The target was a bacterial protein containing a C-terminal domain of the kind found in translation elongation factor EFTu/EF1A. The site lay mainly on its β-strands, where small hydrophobic patches sat among polar and charged side chains. The binder was a 119-residue nanobody, numbered here sequentially rather than by an antibody scheme. All structures and binding effects were computed, not measured.

Target sequence: MSHFHRPPDVEALVEFLPTSEGGKERSVRSGYRPNHLVAQNLLTSGHHEYLDKESVAPGESAKAQIWFLSPEQYPGCMWEGRVVRVQEGSRLVGHATITKVLNALLEKI

Starting nanobody: QVKLQESGGGLVQPGGSLRLSCASSVPVGRIYLLGWYRQAPGKQRELVAGILNLGETFYADSVKGRFTISRDDAKNTVFLQMNSLTTEDTAVYYCNANLIRGTEIIQYWGQGTQVTVSS

This is the structural model for those sequences.
């Protein structure tokens, strides 16, 4: 199912590592779909839509809405203030700090 | 090991102000995310405010415009300025630190300080 048929799962502040610290070489735009470490040993892709920038360079941050792949497989894993690894494969490219949990299935009780 | 110690809680009248402090045993500039959470009786602990190491801040909707998080690197202290307090702000307030250690994100919590808003 396309993430565009439902509300986002979370809002987050996404901060990308500088290239000099092993981050990406190029900027990203809305539609970027990195992996997120949502539980121990569980990476899942999530679609980013950036609310405050058209393009986010390495070393920058942006406000994002994120749609995760198959959120029903990892319920109760999100809370406001959670810091989540953002990866391309095993490569760390940034961190997402969750500022709102919009999908109640993901909300930690 | 990071130790966090809150102070500045107490009793205050509605409409009043209070400033909470959280002293850190390590330089706050080495902490990725510092935050304040609160827990009212019978409720879940909730985020109040956060400040990232690069200075970006964020707030719960219920406190936005009334509360301000800040930090003083020279004092190794994070602050929460609380203005226009209402009885809905009554809770135990906790300081929280998130450190990035390699692939891990390690959280530390303070013991909490009571804030009571009452006539």
């Amino acid at each position: 199912m396309s993430h565009f048929h439902r509300p986002p799962d979370v809002e987050a502040l996404v901060e990308f590592l500088p290239t000099s610290e092993g981050g990406k070489e190029r900027s990203v735009r809305s539609g970027y779909r990195p992996n997120h470490l949502v539980a121990q040993n569980l990476l899942t892709s999530g679609h980013h839509e950036y609310l405050d920038k058209e393009s986010v360079a390495p070393g920058e941050s942006a406000k994002a809405q994120i749609w995760f792949l198959s959120p029903e497989q990892y319920p109760g894993c999100m809370w406001e203030g959670r810091v989540v690894r953002v990866q391309e494969g095993s490569r760390l490219v940034g961190h997402a700090t969750i500022t709102k949990v919009l999908n109640a299935l993901l909300e930690k009780i | 090991q990071v130790k966090l110690q809150e102070s500045g809680g107490g009793l205050v009248q509605p409409g009043g102000s209070l400033r909470l402090s959280c002293a850190s045993s390590v330089p706050v500039g080495r902490i990725y995310l510092l935050g304040w959470y609160r827990q009212a009786p019978g409720k879940q602990r909730e985020l109040v405010a956060g400040i990232l190491n690069l200075g970006e801040t964020f707030y719960a909707d219920s406190v936005k415009g009334r509360f301000t998080i800040s930090r003083d690197d020279a004092k190794n202290t994070v602050f929460l300025q609380m203005n226009s307090l209402t009885t809905e702000d009554t809770a135990v307030y906790y300081c929280n630190a998130n450190l990035i250690r390699g692939t891990e994100i390690i959280q530390y919590w303070g013991q909490g300080t009571q804030v009571t808003v009452s006539s």

At the outset, the nanobody's Tyr32, Leu33, Asn98 and Ile105 gathered around target Val83, while CDR2 lay against target Leu13, Glu15, Thr97 and Thr99. CDR3 also reached target Arg85 and His95. The framework met target Glu80, and its Asp61 formed a salt bridge with target Lys100. Each step was compared with the best design so far, called the parent.

In step 1, when N98Q was put into the binder, predicted affinity rose. Asn98 in CDR3 had rested against target Val83, whereas Gln98 formed a hydrogen bond to the backbone of target Gly81. The extra methylene probably brought the amide within reach of that backbone. The variant became the parent.

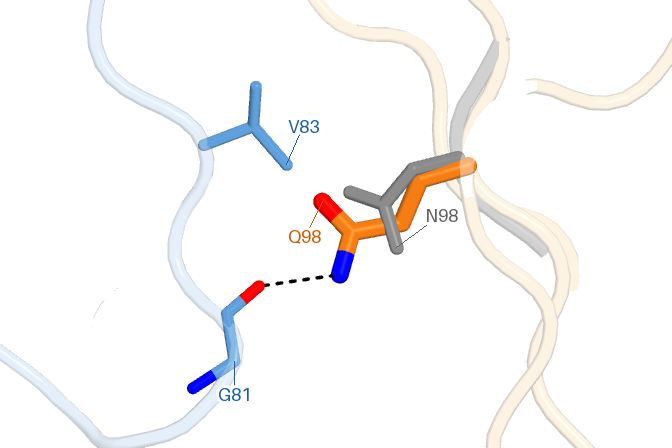
N98Q is shown with target Gly81 and Val83, with the old side chain gray, the new one orange and target residues blue. The close-ups each come from a single predicted structure, whose polar contacts are dashed; the discussion ignores those that don't recur across predictions.

With Y32Q+I105F in step 2, affinity was expected to decrease sharply. In the parent, Tyr32 of CDR1 hydrogen-bonded to target Glu15 and covered Val83 and His95, while Ile105 of CDR3 also met Val83. The variant could not be placed reliably, so ring loss and crowding by phenylalanine remained only possible causes. Neither swap was kept.

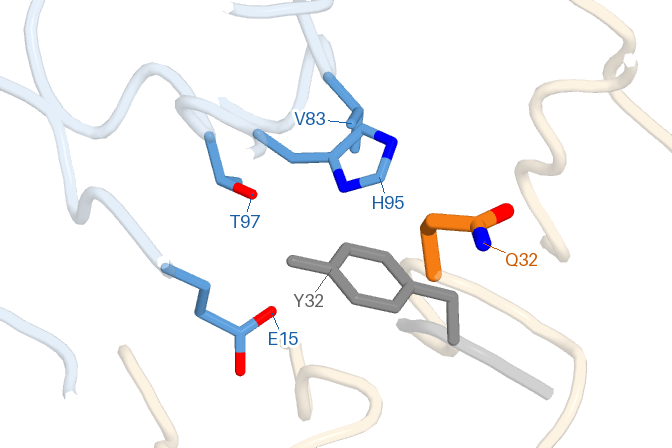
Y32Q is shown with target Glu15, Val83, His95 and Thr97.

Step 3 compared L52N+L54K+I105V with the parent, and its modelled binding was judged better. In CDR2, Leu54 had only grazed target Glu15, but Lys54 formed a salt bridge with it and a hydrogen bond to the backbone of target Gly59. Asn52 gave up most of leucine's contact with target Leu13 and Glu15, and Val105 stayed against target Val83. Polar side chains plausibly suited the acidic surroundings, although no swap was tested alone. All three were carried forward.

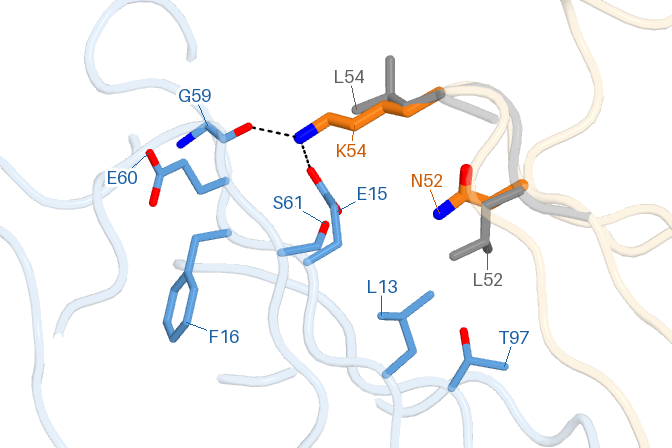
L52N and L54K are shown near target Leu13, Glu15, Gly59 and Ser61.

When L33Q+E56Y+V105A was introduced in step 4, predicted binding was greatly weakened, and the parent stood. The binder's Leu33 had brushed target Gly81, Val83 and Thr97, its Glu56 had hydrogen-bonded to Ser61, and its Val105 had leaned on Val83. Thinner hydrophobic cover over Val83 may have mattered, but no dependable model of the complex emerged to show it.

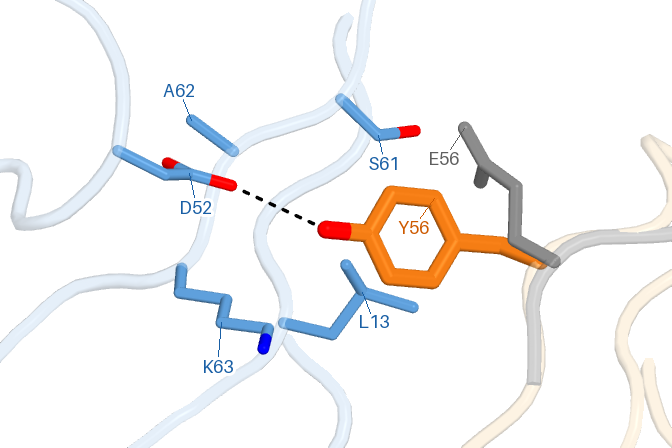
E56Y is shown near target Leu13, Ser61 and Lys63.

Step 5 evaluated Q98M+I100A+T103S, which badly hurt computed binding and was dropped. These CDR3 positions had contacted target Gly81, His95 and Arg85, respectively. Methionine lacked glutamine's hydrogen-bonding amide, and alanine and serine offered less surface for packing. Any of these losses could have contributed, and the variant's placement was uncertain.

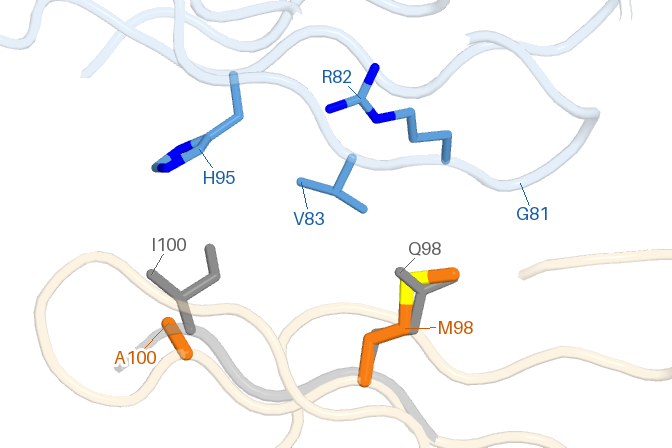
Q98M and I100A are laid onto the parent's pose, beside target Gly81, Arg82, Val83 and His95.

When Y32T+L33G+T103S was put into the binder in step 6, predicted affinity fell steeply. Thr32 still met target His95 but lost tyrosine's contacts with Glu15 and Val83. Gly33 only skimmed target Val83, and Ser103 touched target Arg85 more lightly than threonine had. The binder's Leu47 and Gln98 gained contacts, but its Asp61 lost the salt bridge to target Lys100. The smaller side chains apparently left the site poorly covered, and the parent was retained.

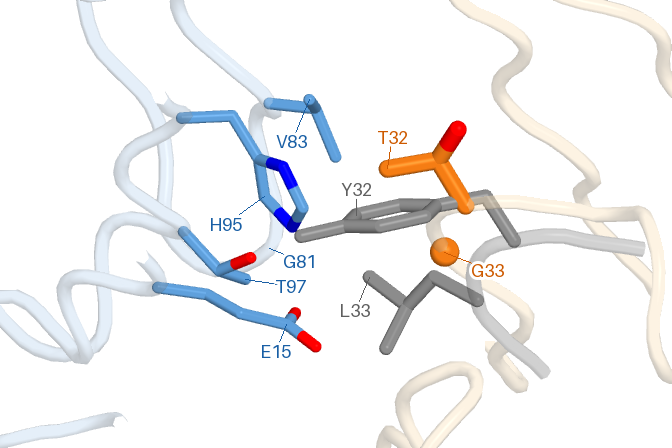
Y32T and L33G are shown with target Glu15, Gly81, Val83, His95 and Thr97.

With Y32F+N53R in step 7, affinity was expected to increase. Lacking the hydroxyl, Phe32 lost the hydrogen bond to target Glu15, yet its ring lay against Glu15, Val83 and His95. The binder's Asn52 now hydrogen-bonded to Glu15, while its Lys54 traded that salt-bridge partner for a hydrogen bond to target Ser61. Neither Asn53 nor Arg53 in CDR2 touched the target consistently. The gain may have come from the rearranged polar contacts or from the added charge acting at a distance. Both swaps entered the parent.

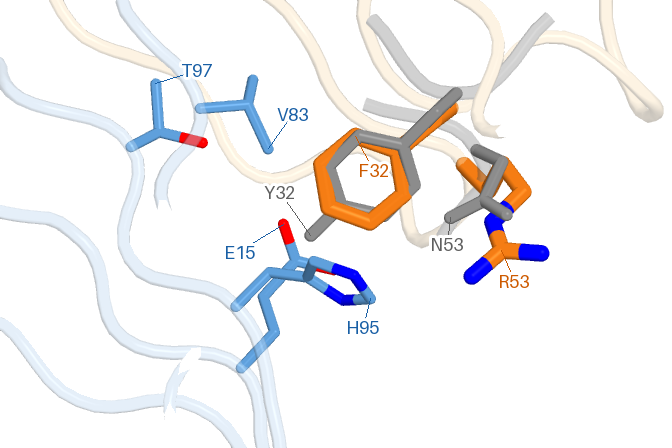
Y32F and N53R are shown with target Glu15, Val83, His95 and Thr97.

The F32L+L33Q+E56Q variant of step 8 was judged far worse than the parent in modelled binding and was set aside. Leu32 kept target Val83 and His95 but no longer reached Glu15. Gln33 settled against target Val83, and Gln56 preserved the bond to target Ser61 while removing a negative charge near Glu15. Despite some gains elsewhere, the binder's Lys54, Asp61 and Ile100 lost their contacts with target Ser61, Lys100 and His95, respectively. These losses presumably outweighed any relief from repulsion.

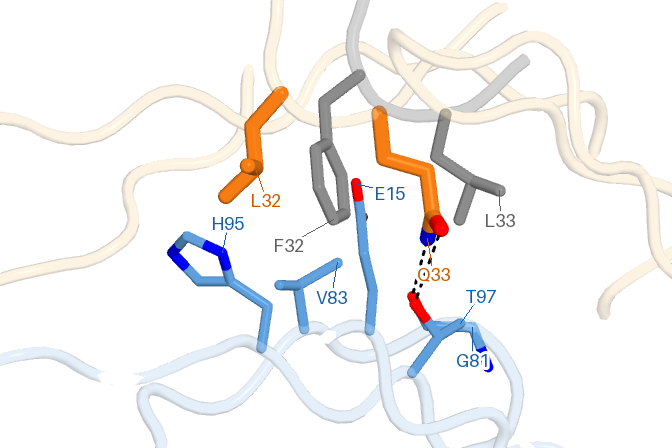
F32L and L33Q are shown with target Glu15, Gly81, Val83, His95 and Thr97.

When R30S+R101I+E104D was introduced in step 9, predicted binding was left essentially unchanged. Position 30 in CDR1 and positions 101 and 104 in CDR3 had no persistent contact with the target before or after, which probably explained why even removing two positive charges mattered little. The parent was kept.

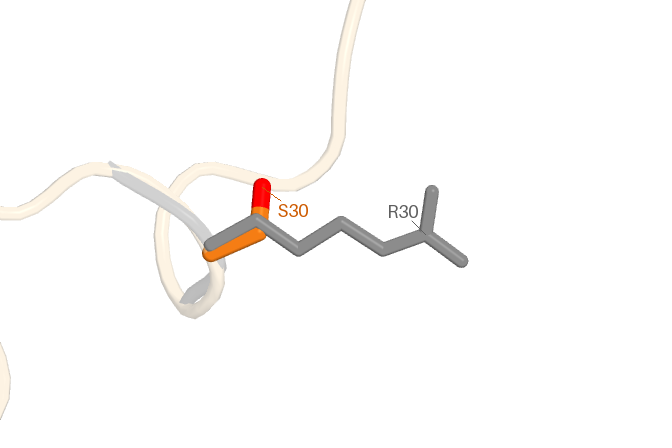
R30S is shown, with no target residue close enough to be drawn.

Step 10 evaluated L33W+F58L+G102Y, which severely hurt computed binding. Trp33 pressed against target Gly81, Val83 and Thr97, which leucine had only brushed, and Tyr102 kept glycine's backbone hydrogen bond to target Arg85. In CDR2, however, Phe58 had spanned target Thr97 and Thr99, and Leu58 reached only Thr99. The binder's Lys54 regained its salt bridge to target Glu15, but its Asn52 lost Glu15 and its Asp61 lost Lys100. Fuller packing in one place seemed not to repay disruption in others, and the swaps were discarded.

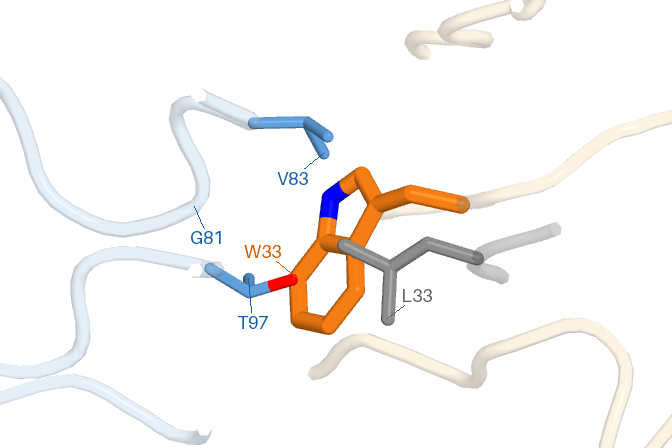
L33W is shown with target Gly81, Val83 and Thr97.

When F32I+K54N was put into the binder in step 11, predicted affinity fell far below that of the parent, which was retained. Asn54 reproduced lysine's hydrogen bonds to target Gly59 and Ser61. Ile32 held target Val83 and His95 but lost Glu15, and the binder's Asn52 also left Glu15, meeting Leu13 instead. As in step 8, this suggested that an aliphatic side chain could not span the same surface as the ring, although the loss of lysine's charge may also have counted.

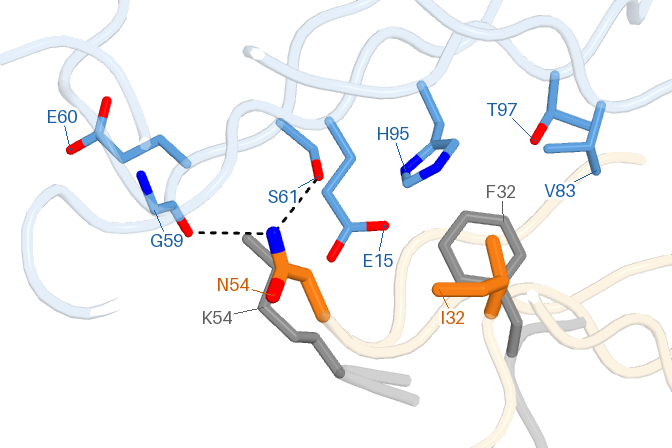
F32I and K54N are shown near target Glu15, Gly59, Ser61, Val83 and His95.

With R101I+E104D in step 12, affinity was expected to stay about level. These were the CDR3 swaps of step 9 without R30S, and again neither position engaged the target steadily. The similar result suggested that R30S had not been masking a gain or loss. The parent stayed the same.

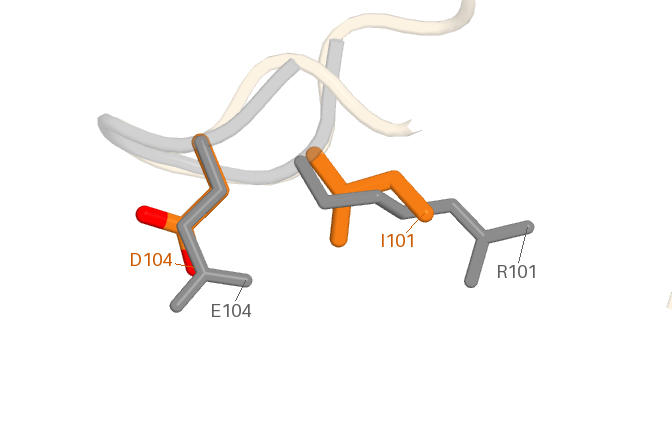
R101I and E104D are shown, with no target residue near enough to appear.

Step 13 compared F58D+I100Y+G102D with the parent, and its modelled binding was judged much worse. The binder's Phe58 had covered target Thr97 and Thr99, its Ile100 had met His95, and its Gly102 backbone had bonded to Arg85. A small carboxylate, costly to bury, was plausibly a poor substitute for the ring, but without a trustworthy pose the swaps' effects could not be traced. None was adopted.

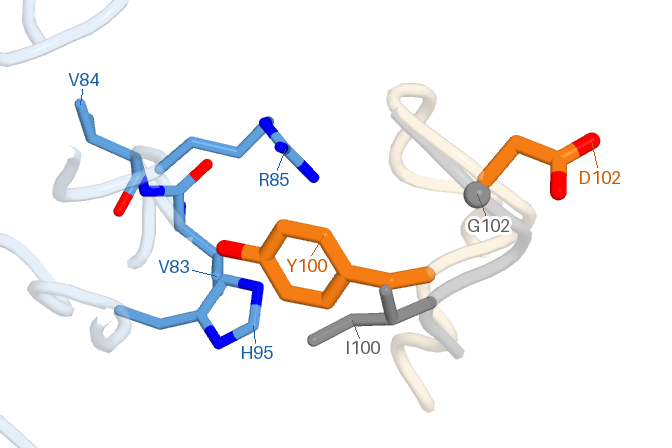
I100Y and G102D are laid onto the parent's pose, beside target Val83, Val84, Arg85 and His95.

When F32W+F58N was introduced in step 14, predicted binding was greatly weakened, and the parent remained. The swaps replaced the phenyl rings lying on target Glu15, Val83 and His95 and on Thr97 and Thr99. Tryptophan may have been too large for the first patch, or asparagine too small and polar for the second. The complex was too uncertain to decide between these readings.

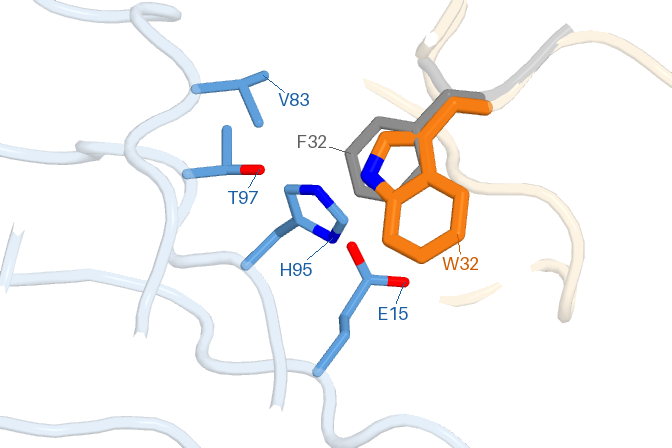
F32W is shown with target Glu15, Val83, His95 and Thr97.

Step 15 evaluated F32L+L33A+E56R, which hurt computed binding heavily and was not kept. Both CDR1 swaps trimmed side chains near target Val83. The binder's Glu56 had bonded to target Ser61 while sitting near the similarly charged Glu15, so arginine might have offered attraction instead. Any such benefit failed to rescue the combination, whose contacts could not be established.

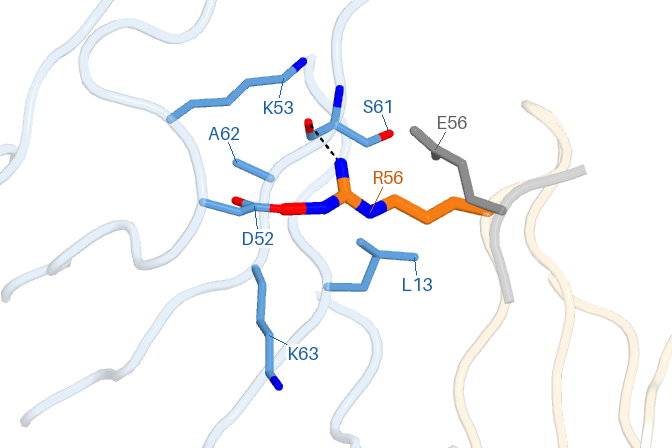
E56R is shown near target Leu13, Asp52, Ser61 and Lys63.

With N52G+F58Y in step 16, affinity was expected to decrease greatly. Glycine removed the amide that had bonded to target Glu15 and may have loosened CDR2, while tyrosine added a hydroxyl to the ring over target Thr97 and Thr99. No convincing binding mode was found, and the cost could not be assigned to either swap. The parent was retained.

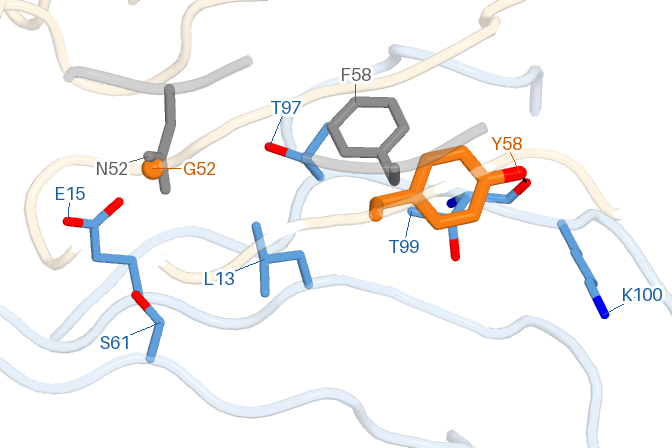
N52G and F58Y are shown near target Leu13, Glu15, Thr97 and Thr99.

The N52F+K54S+G102D variant of step 17 was judged far worse than the parent in modelled binding and was dropped. Phe52 could not supply asparagine's hydrogen bond to target Glu15, and Ser54 was perhaps too short to bridge target Gly59 and Ser61. Asp102 added a charge where glycine's backbone had bonded to target Arg85. With no reliable placement, these explanations remained tentative.

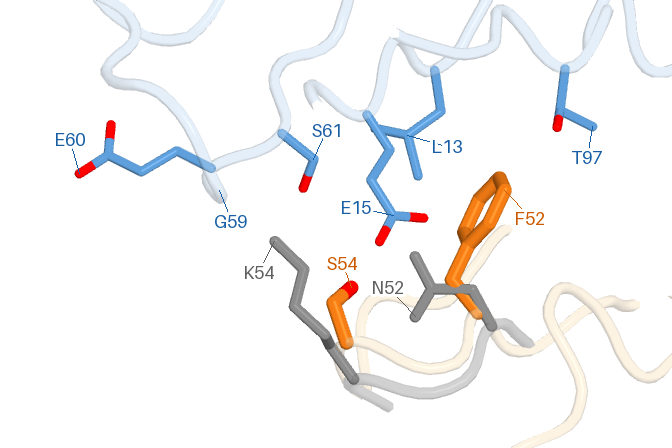
N52F and K54S are shown near target Leu13, Glu15, Gly59 and Ser61.

The best design overall was the parent established in step 7, carrying Y32F+L52N+N53R+L54K+N98Q+I105V. It was predicted to bind far better than the starting nanobody, and its interface was modelled with confidence.

Final nanobody: QVKLQESGGGLVQPGGSLRLSCASSVPVGRIFLLGWYRQAPGKQRELVAGINRKGETFYADSVKGRFTISRDDAKNTVFLQMNSLTTEDTAVYYCNAQLIRGTEVIQYWGQGTQVTVSS

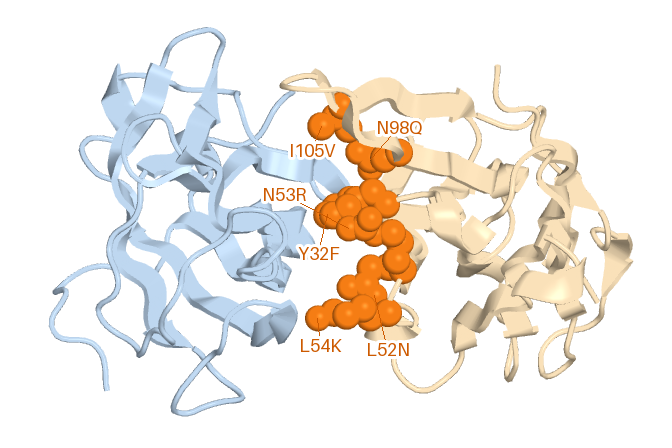
The whole final complex is shown with the target pale blue, the binder pale orange and the side chains that differ from the start as orange spheres.

Taken together, the predictions favored hydrophobic cover over the target's strands, bordered by hydrogen bonds. The binder's Phe32 spanned target Glu15, Val83 and His95, supported by its Val105 on Val83 and its Ile100 on His95, while its Phe58 covered Thr97 and Thr99. Glutamine at binder position 98, reaching the backbone of target Gly81, was the only gain traced to a single swap. Around target Glu15, Gly59 and Ser61, the favored CDR2 was polar, with Asn52, Lys54 and Glu56 supplying hydrogen bonds. The binder's Gly102 backbone and Thr103 held target Arg85, and framework Leu47 and Asp61 met target Glu80 and Lys100. Binder positions 30, 101 and 104 tolerated the swaps tried.

The predictions disfavored every variant that replaced the binder's Leu33, Asn52, Glu56 or Phe58, or put anything other than phenylalanine or tyrosine at position 32, although those swaps always came with others. They also disfavored combinations that gained local contacts while losing the salt bridge to target Lys100. The favored binder thus kept a single aromatic ring at both 32 and 58, medium-sized aliphatic side chains near target Val83 and His95, and polar partners along the edges of the site.